A methionine lies on a helix at the heart of this site, its flexible, oily side chain flanked by leucines and isoleucines, with glutamates nearby. It belongs to the target, a winged helix-turn-helix transcriptional regulator from Pirellulales. All structures and binding outcomes described here were predicted by computer, and none was measured.

Target sequence: MSEEAAGKETDLGRWEERARLLRTIAQPIRLMILESLCEGPQCVADINALIAIPQPHLSQHIAALREAKLIACHVNGSLRCYYILKPTLVRRLIRLLSAEHAERERDRAAVIREARRRRESRGPKPGSANRTGG

Starting minibinder sequence: QSLIARVARRVSRGNPYLHFFAFRFLRRAERADIRDPEAFVRRSAREFERSVAARMVGLSRRSLRRLFRRALRLYLAERRQ

In silico complex, binder last:
Amino acid sequence: MSEEAAGKETDLGRWEERARLLRTIAQPIRLMILESLCEGPQCVADINALIAIPQPHLSQHIAALREAKLIACHVNGSLRCYYILKPTLVRRLIRLLSAEHAERERDRAAVIREARRRRESRGPKPGSANRTGG
Amino acid sequence: QSLIARVARRVSRGNPYLHFFAFRFLRRAERADIRDPEAFVRRSAREFERSVAARMVGLSRRSLRRLFRRALRLYLAERRQ
């Protein structure tokens, strides 16, 4: 089995995992939960008081975050407390999403001209094998 | 039910995003030695405007200031009772 084939399969699996993670956190309530837990662990009662939505909906969001291995539950006596399972990852994601990014909107005509230039300069290509070479 | 939770519920009027920010703001206010309430409100609004949740739901610094000012006023009034 070639190293390229094995490496490509491993990379695809990692990208699928990353895509699933992004889909999980792309929800305001889930981001609110993660953001609050970045300040420290919170018990169930604290989360219920903090996020005023129907209990079944809140439970579904928490379950999704646990399924994605982003938060875990610790039981201390009668208290159930949640905490960030991957704090480095979550803090970096929150920081990135919180930052302002200065961006200049591209001119549409310039983008189209660039795309045409790139298509015209490509020339004939050997089939799909060149797309996976790499 | 805590005083913070009651005030946050009142000022948010059922909006869970406003409740989230009012609750967190009041929790900080409870722990703080507030000498200048308006400065505390303005500083808090700047901090929370950067929140990813605030950005996703479109809460501006001005909207947060209005929310926090109302929340702090009500909280301090009710605490005296």

The methionine is the target's Met32. The 81-residue binder faced it with its second and fourth helices. Each new design was made from, and compared with, the best one so far, called the working design.

## Design 1: positions 20, 24 and 27

Mutating phenylalanine 20 to tyrosine, arginine 24 to histidine and arginine 27 to serine gave a design that ranked far worse. On the binder's second helix, Phe20 had rested against the target's Met32 and Leu50. Arg24 had formed salt bridges with the target's Glu35 and Glu39, and Arg27 with Glu39. No reliable complex emerged, so the cost of the added hydroxyl could not be separated from that of the lost charges.

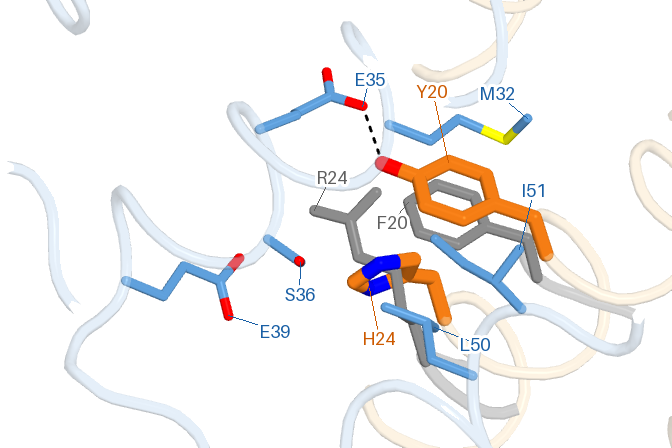
Phenylalanine 20 to tyrosine and arginine 24 to histidine, with old side chains gray, new ones orange, and target residues including Met32, Glu35 and Glu39 blue. In every panel, a dashed line is a polar contact in that particular model; the text goes by what most predictions agree on, which may be fewer bonds.

## Design 2: position 20

Phenylalanine 20 to leucine, alone, made the design much less likely to bind, by the model. The binder no longer had a convincing placement. Leucine is also hydrophobic, which suggested that the target's Met32 and Leu50 needed the broad, flat surface of the ring.

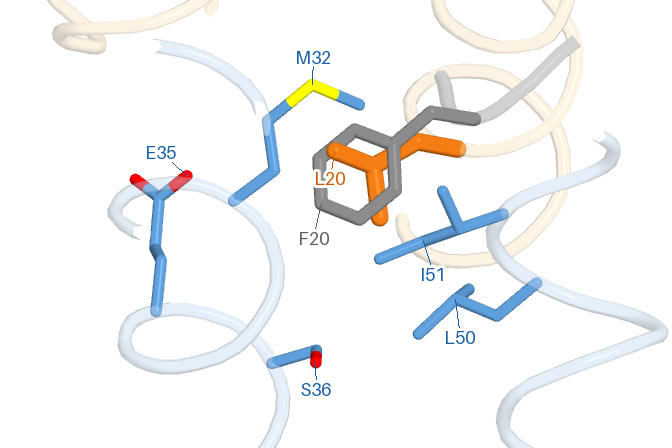
Phenylalanine 20 to leucine, near the target's Met32 and Leu50.

## Design 3: positions 20, 23 and 52

Together, phenylalanine 20 to tyrosine, phenylalanine 23 to glutamine and valine 52 to threonine were predicted to be strongly deleterious. The binder's Phe23 had covered the target's Ala49 and Leu50, while Val52, on the fourth helix, had nestled against the target's Leu31, Ile94 and Leu97. Each mutation put a polar group on a nonpolar surface, perhaps explaining why no dependable binding mode was found.

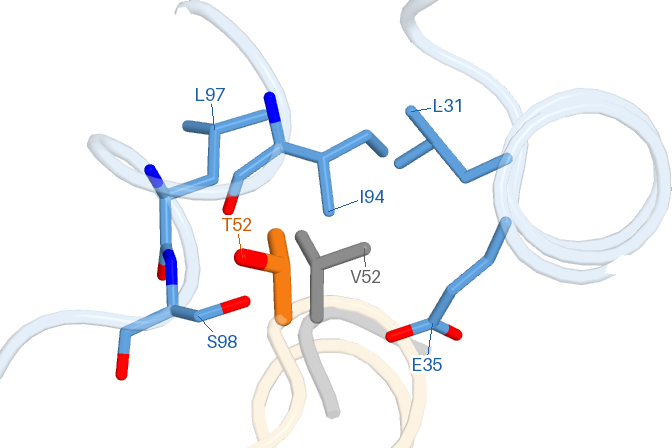
Valine 52 to threonine, overlaid on the earlier pose beside the target's Leu31, Ile94 and Leu97.

## Design 4: positions 50, 52 and 57

With arginine 50 to threonine, valine 52 to lysine and valine 57 to methionine, the design was expected to be a much weaker binder. The backbone of the binder's Arg50 had hydrogen-bonded to the target's Ser98, and Val57 had only grazed the target's Pro28. The new complex was too uncertain to read. A charge in the hydrophobic patch around the binder's position 52 was a plausible cause, though it was not tested alone.

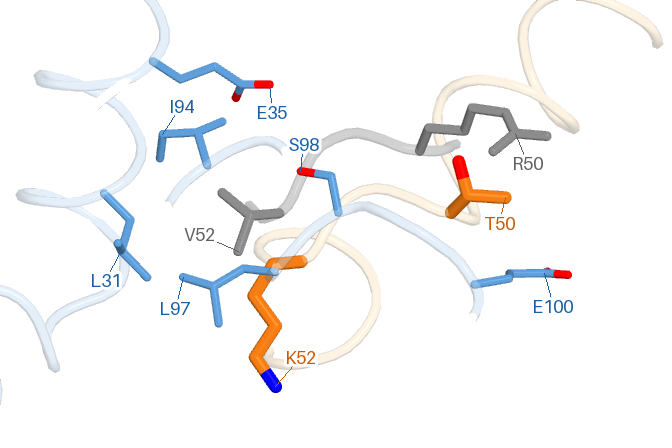
Valine 52 to lysine and arginine 50 to threonine, near the target's Leu31, Leu97 and Ser98.

## Design 5: positions 16, 20 and 51

Proline 16 to lysine, phenylalanine 20 to methionine and serine 51 to asparagine ranked far worse as a set. The binder's Pro16 had touched the target's Ile53, and its loop residue Ser51 had hydrogen-bonded to the target's Glu35. Both were altered along with the ring over the target's Met32, and without a trustworthy structure no single mutation could be blamed.

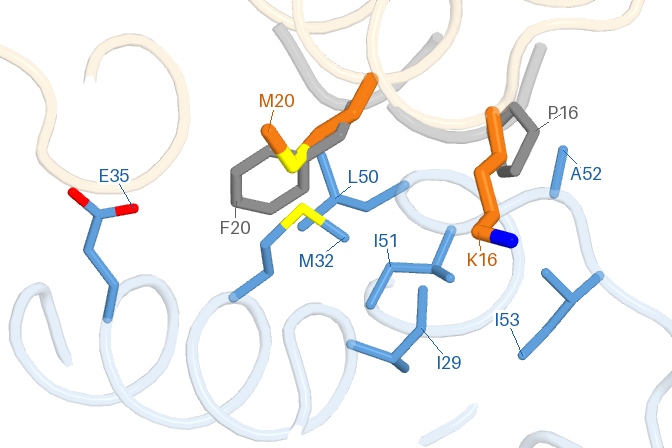
Phenylalanine 20 to methionine and proline 16 to lysine, near the target's Met32, Leu50 and Ile53.

## Design 6: position 23

Phenylalanine 23 to tyrosine was predicted to be beneficial, and this became the working design. The new ring lay on the target's Ala49 and Leu50 just as the old one had. The hydroxyl showed no new bond, so the contacts did not explain the gain.

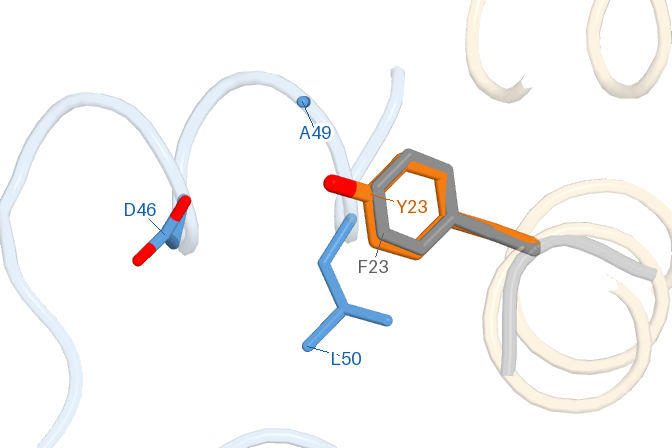
Phenylalanine 23 to tyrosine, beside the target's Asp46, Ala49 and Leu50.

## Design 7: position 20

Changing phenylalanine 20 to asparagine was expected to hurt badly. In the working design, the ring had touched the target's Met32, Leu50 and Ile51. Asparagine kept the Met32 contact and hydrogen-bonded to the target's Ser36 and Leu50 backbone, but gave up the packing against Leu50 and Ile51. The new polar bonds apparently could not repay the lost nonpolar surface.

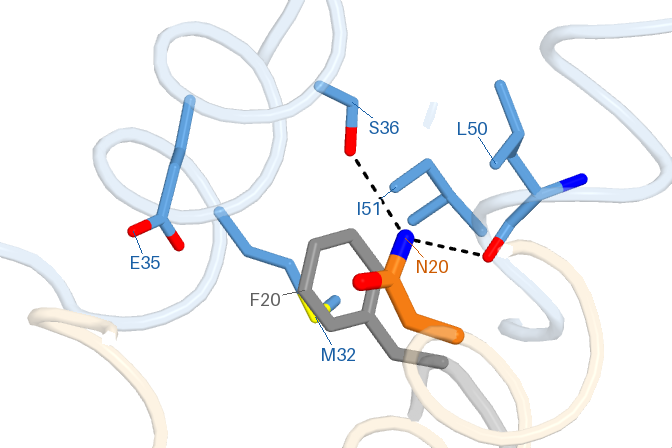
Phenylalanine 20 to asparagine, among the target's Met32, Ser36, Leu50 and Ile51.

## Design 8: positions 16, 52 and 53

The design combining proline 16 to leucine, valine 52 to leucine and alanine 53 to isoleucine ranked better, and all three mutations were carried forward.

The binder's Leu16 reached beyond the target's Ile53 to Met32, Ile51 and Ala52. Leu52 kept valine's hold on the target's Leu31 and Leu97 and extended it to Ile94 and Ser98. Where alanine had met only the target's Met32, the binder's Ile53 also touched Leu31 and Glu35, and its backbone hydrogen-bonded to Glu35. Elsewhere, the binder's Tyr23 gained a hydrogen bond to the target's Asp46, while Arg50 lost its bond to Ser98. Larger aliphatic side chains probably filled the interface more completely, though their individual shares were unknown.

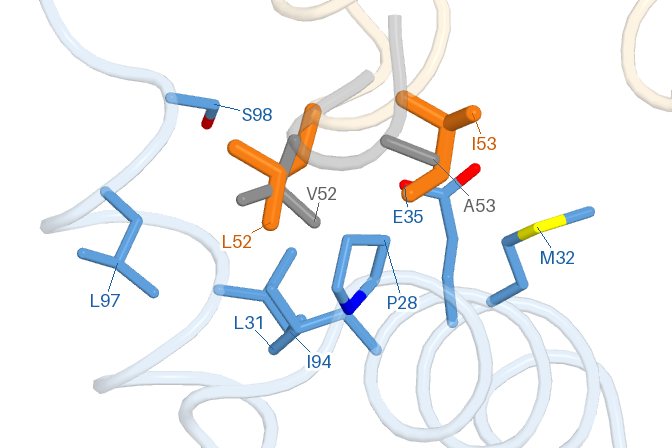
Valine 52 to leucine and alanine 53 to isoleucine, beside the target's Leu31, Met32, Glu35 and Leu97.

## Design 9: positions 24, 27 and 55

A much weaker binder was expected from arginine 24 to leucine, arginine 27 to phenylalanine and arginine 55 to glutamine. The binder's Leu24 still touched the target's Leu50 but could not form arginine's salt bridges with Glu35 and Glu39. Phe27 found no lasting partner, losing the links to the target's Glu39 and Gln42, whereas Gln55 preserved arginine's contacts with the target's Ser98. This pointed to the missing charges at the binder's positions 24 and 27, both also removed in design 1.

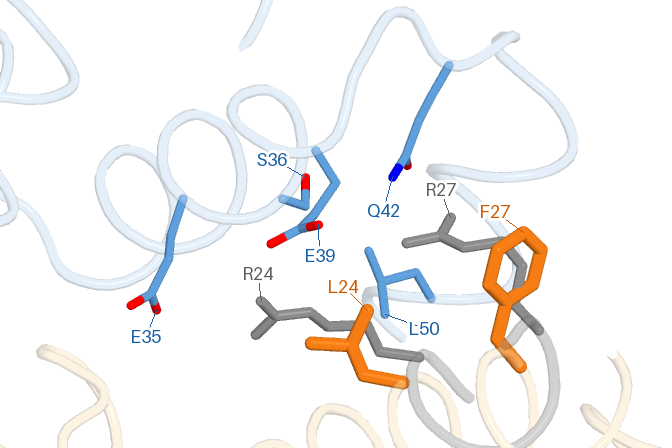
Arginine 24 to leucine and arginine 27 to phenylalanine, near the target's Glu35, Glu39 and Gln42.

## Design 10: positions 19, 23 and 50

Histidine 19 to asparagine, tyrosine 23 to phenylalanine and arginine 50 to glycine made binding more likely, by the model, and gave the new working design.

The binder's His19 had hydrogen-bonded to the backbone of the target's Ala49 and leaned on Ala52. Asn19 gave up that packing but bonded to the backbones of both Ala49 and Leu50, a job well suited to an amide. The restored Phe23 traded a hydrogen bond to the target's Asp46 for packing against it, and Gly50, like the arginine before it, hardly met the target. The extra backbone bond may have helped, but the reversal at position 23 was not shown to be a gain in itself.

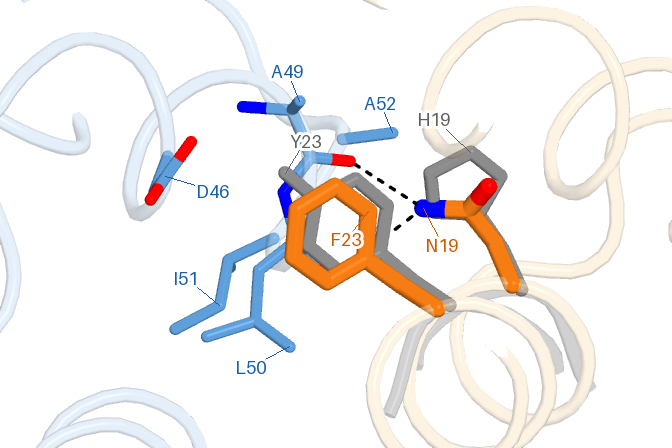
Tyrosine 23 to phenylalanine and histidine 19 to asparagine, by the target's Asp46, Ala49 and Leu50.

## Design 11: position 16

On its own, leucine 16 to glutamate ranked far worse. Leucine had lain against the target's Met32, Ile51, Ala52 and Ile53, while glutamate only brushed the last two. This nonpolar patch presumably offered a charged group nothing in exchange for shedding its water.

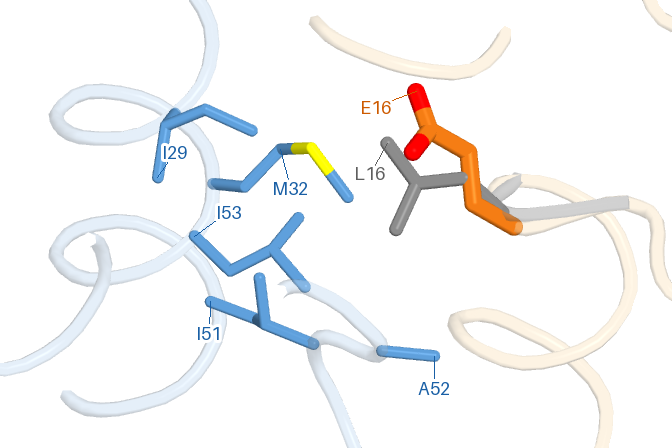
Leucine 16 to glutamate, near the target's Met32, Ile51, Ala52 and Ile53.

## Design 12: positions 50, 52 and 55

The combination of glycine 50 to proline, leucine 52 to phenylalanine and arginine 55 to methionine was expected to hurt. The binder's Phe52 lost leucine's contact with the target's Ile94, and its backbone bonded to Ser98 instead of Glu35. Met55 still touched the target's Ser98 but lacked arginine's hydrogen bond there and its salt bridge with Glu100. Pro50 stayed peripheral. Either the bulky ring or the lost charge could have contributed.

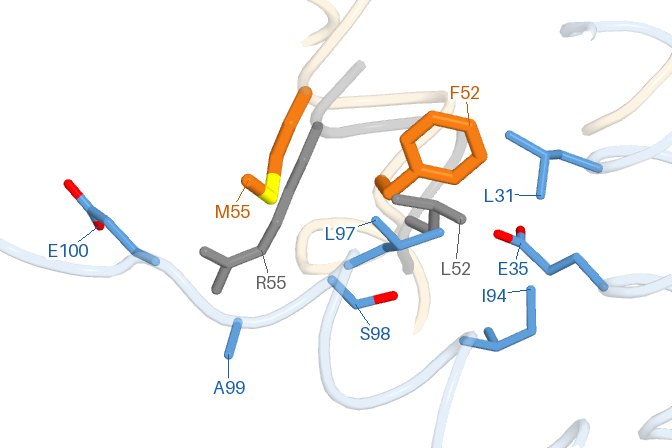
Leucine 52 to phenylalanine and arginine 55 to methionine, near the target's Ile94, Ser98 and Glu100.

## Design 13: position 20

Phenylalanine 20 to methionine was predicted to be highly deleterious. Methionine reached the target's Met32 and Leu50 but not Ser36 or Ile51, and the binder's Ser51 and Ile53 lost their hydrogen bonds to the target's Glu35. Taken with leucine and asparagine, this suggested that the rigid ring both filled its space and steadied the surrounding interface.

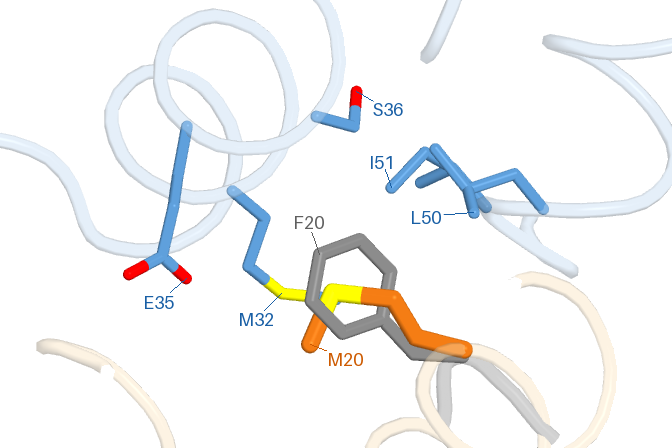
Phenylalanine 20 to methionine, among the target's Met32, Ser36, Leu50 and Ile51.

## Design 14: position 52

The design with leucine 52 to tyrosine ranked worse. Like phenylalanine, tyrosine lost the target's Ile94 and shifted its backbone hydrogen bond from Glu35 to Ser98. The binder's neighboring Ile53 also let go of Glu35. An aromatic ring here seemed to unseat the start of the fourth helix.

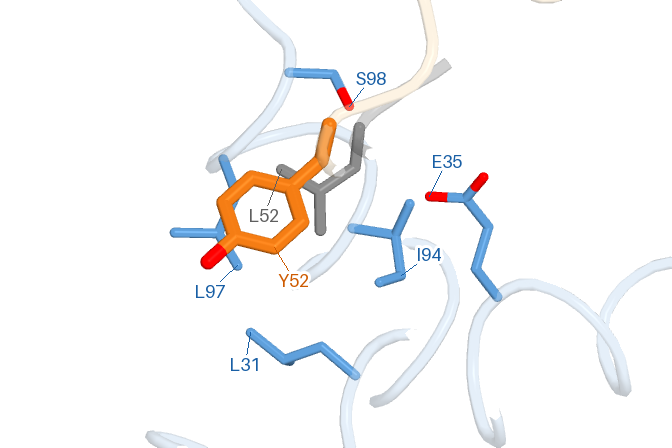
Leucine 52 to tyrosine, beside the target's Leu31, Glu35, Ile94 and Ser98.

## Design 15: positions 5, 48 and 52

Alanine 5 to phenylalanine, phenylalanine 48 to arginine and leucine 52 to asparagine left the design far less likely to bind, by the model. The binder's Ala5 and Phe48, on the first and third helices, had made only glancing contact with the target, whereas Leu52 had filled the patch around the target's Leu31 and Leu97. No credible complex was obtained. A polar residue in that patch was a likely cause, but the other mutations might have disturbed the binder's fold.

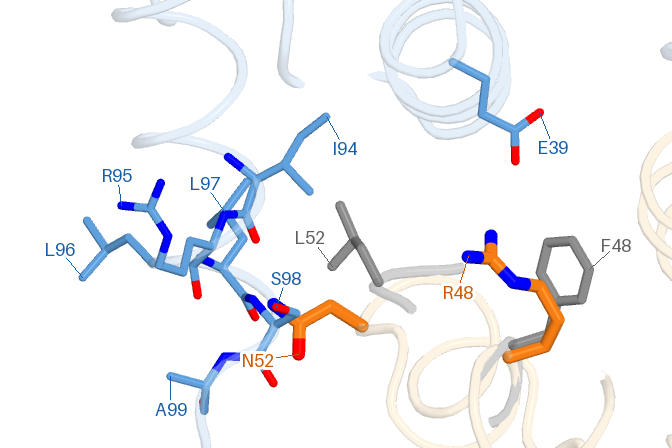
Leucine 52 to asparagine and phenylalanine 48 to arginine, overlaid on the earlier pose near the target's Glu39, Ile94 and Leu97.

## Design 16: position 28

Arginine 28 to histidine was predicted to be neutral, and the working design was kept. A salt bridge with the target's Glu39 became a hydrogen bond. That may have sufficed because the binder's Arg24 and Arg27 still supplied positive charge nearby.

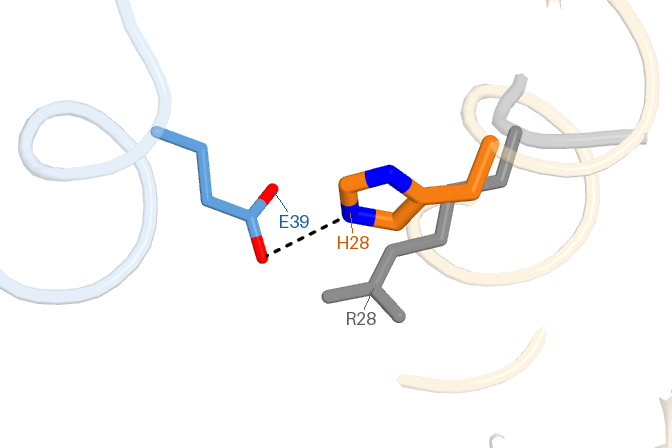
Arginine 28 to histidine, beside the target's Glu39.

## What the predictions favor

Design 10 was the best overall and ranked far better than the start, with a confidently predicted interface. It differed from the starting binder at Leu16, Asn19, Gly50, Leu52 and Ile53.

Final sequence: QSLIARVARRVSRGNLYLNFFAFRFLRRAERADIRDPEAFVRRSAREFEGSLIARMVGLSRRSLRRLFRRALRLYLAERRQ

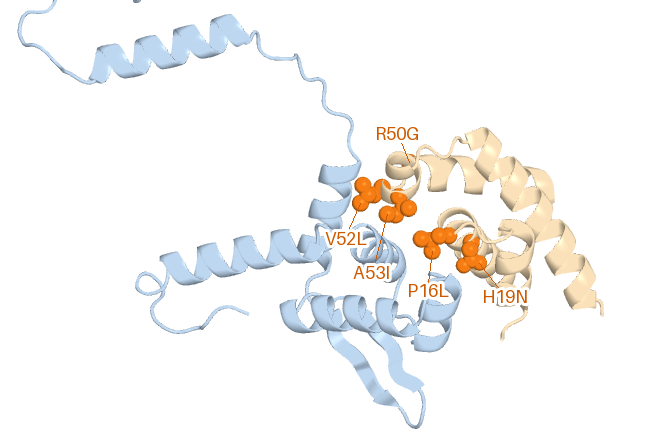
The whole final complex, with the target pale blue, the binder pale orange and side chains that differ from the start as orange spheres.

The predictions favored close hydrophobic packing around the target's Met32. The binder's position 20 called for phenylalanine, with leucine, methionine and asparagine each ranking far worse. Leucine suited position 16, isoleucine position 53, and either phenylalanine or tyrosine position 23. At position 52, leucine fitted the target's Leu31, Ile94 and Leu97.

Around this core, the predictions favored the binder's Arg24 and Arg27 facing the target's Glu35 and Glu39, although neither was tested alone. The best design also paired its Asn19 with the target's backbone, Ser51 with the target's Glu35, and Arg55 with the target's Glu100, while position 28 tolerated histidine. The binder changes to avoid, by these predictions, were losing the ring at 20, placing a charge at 16, using aromatic or probably polar residues at 52, and stripping the positive charges from 24 and 27.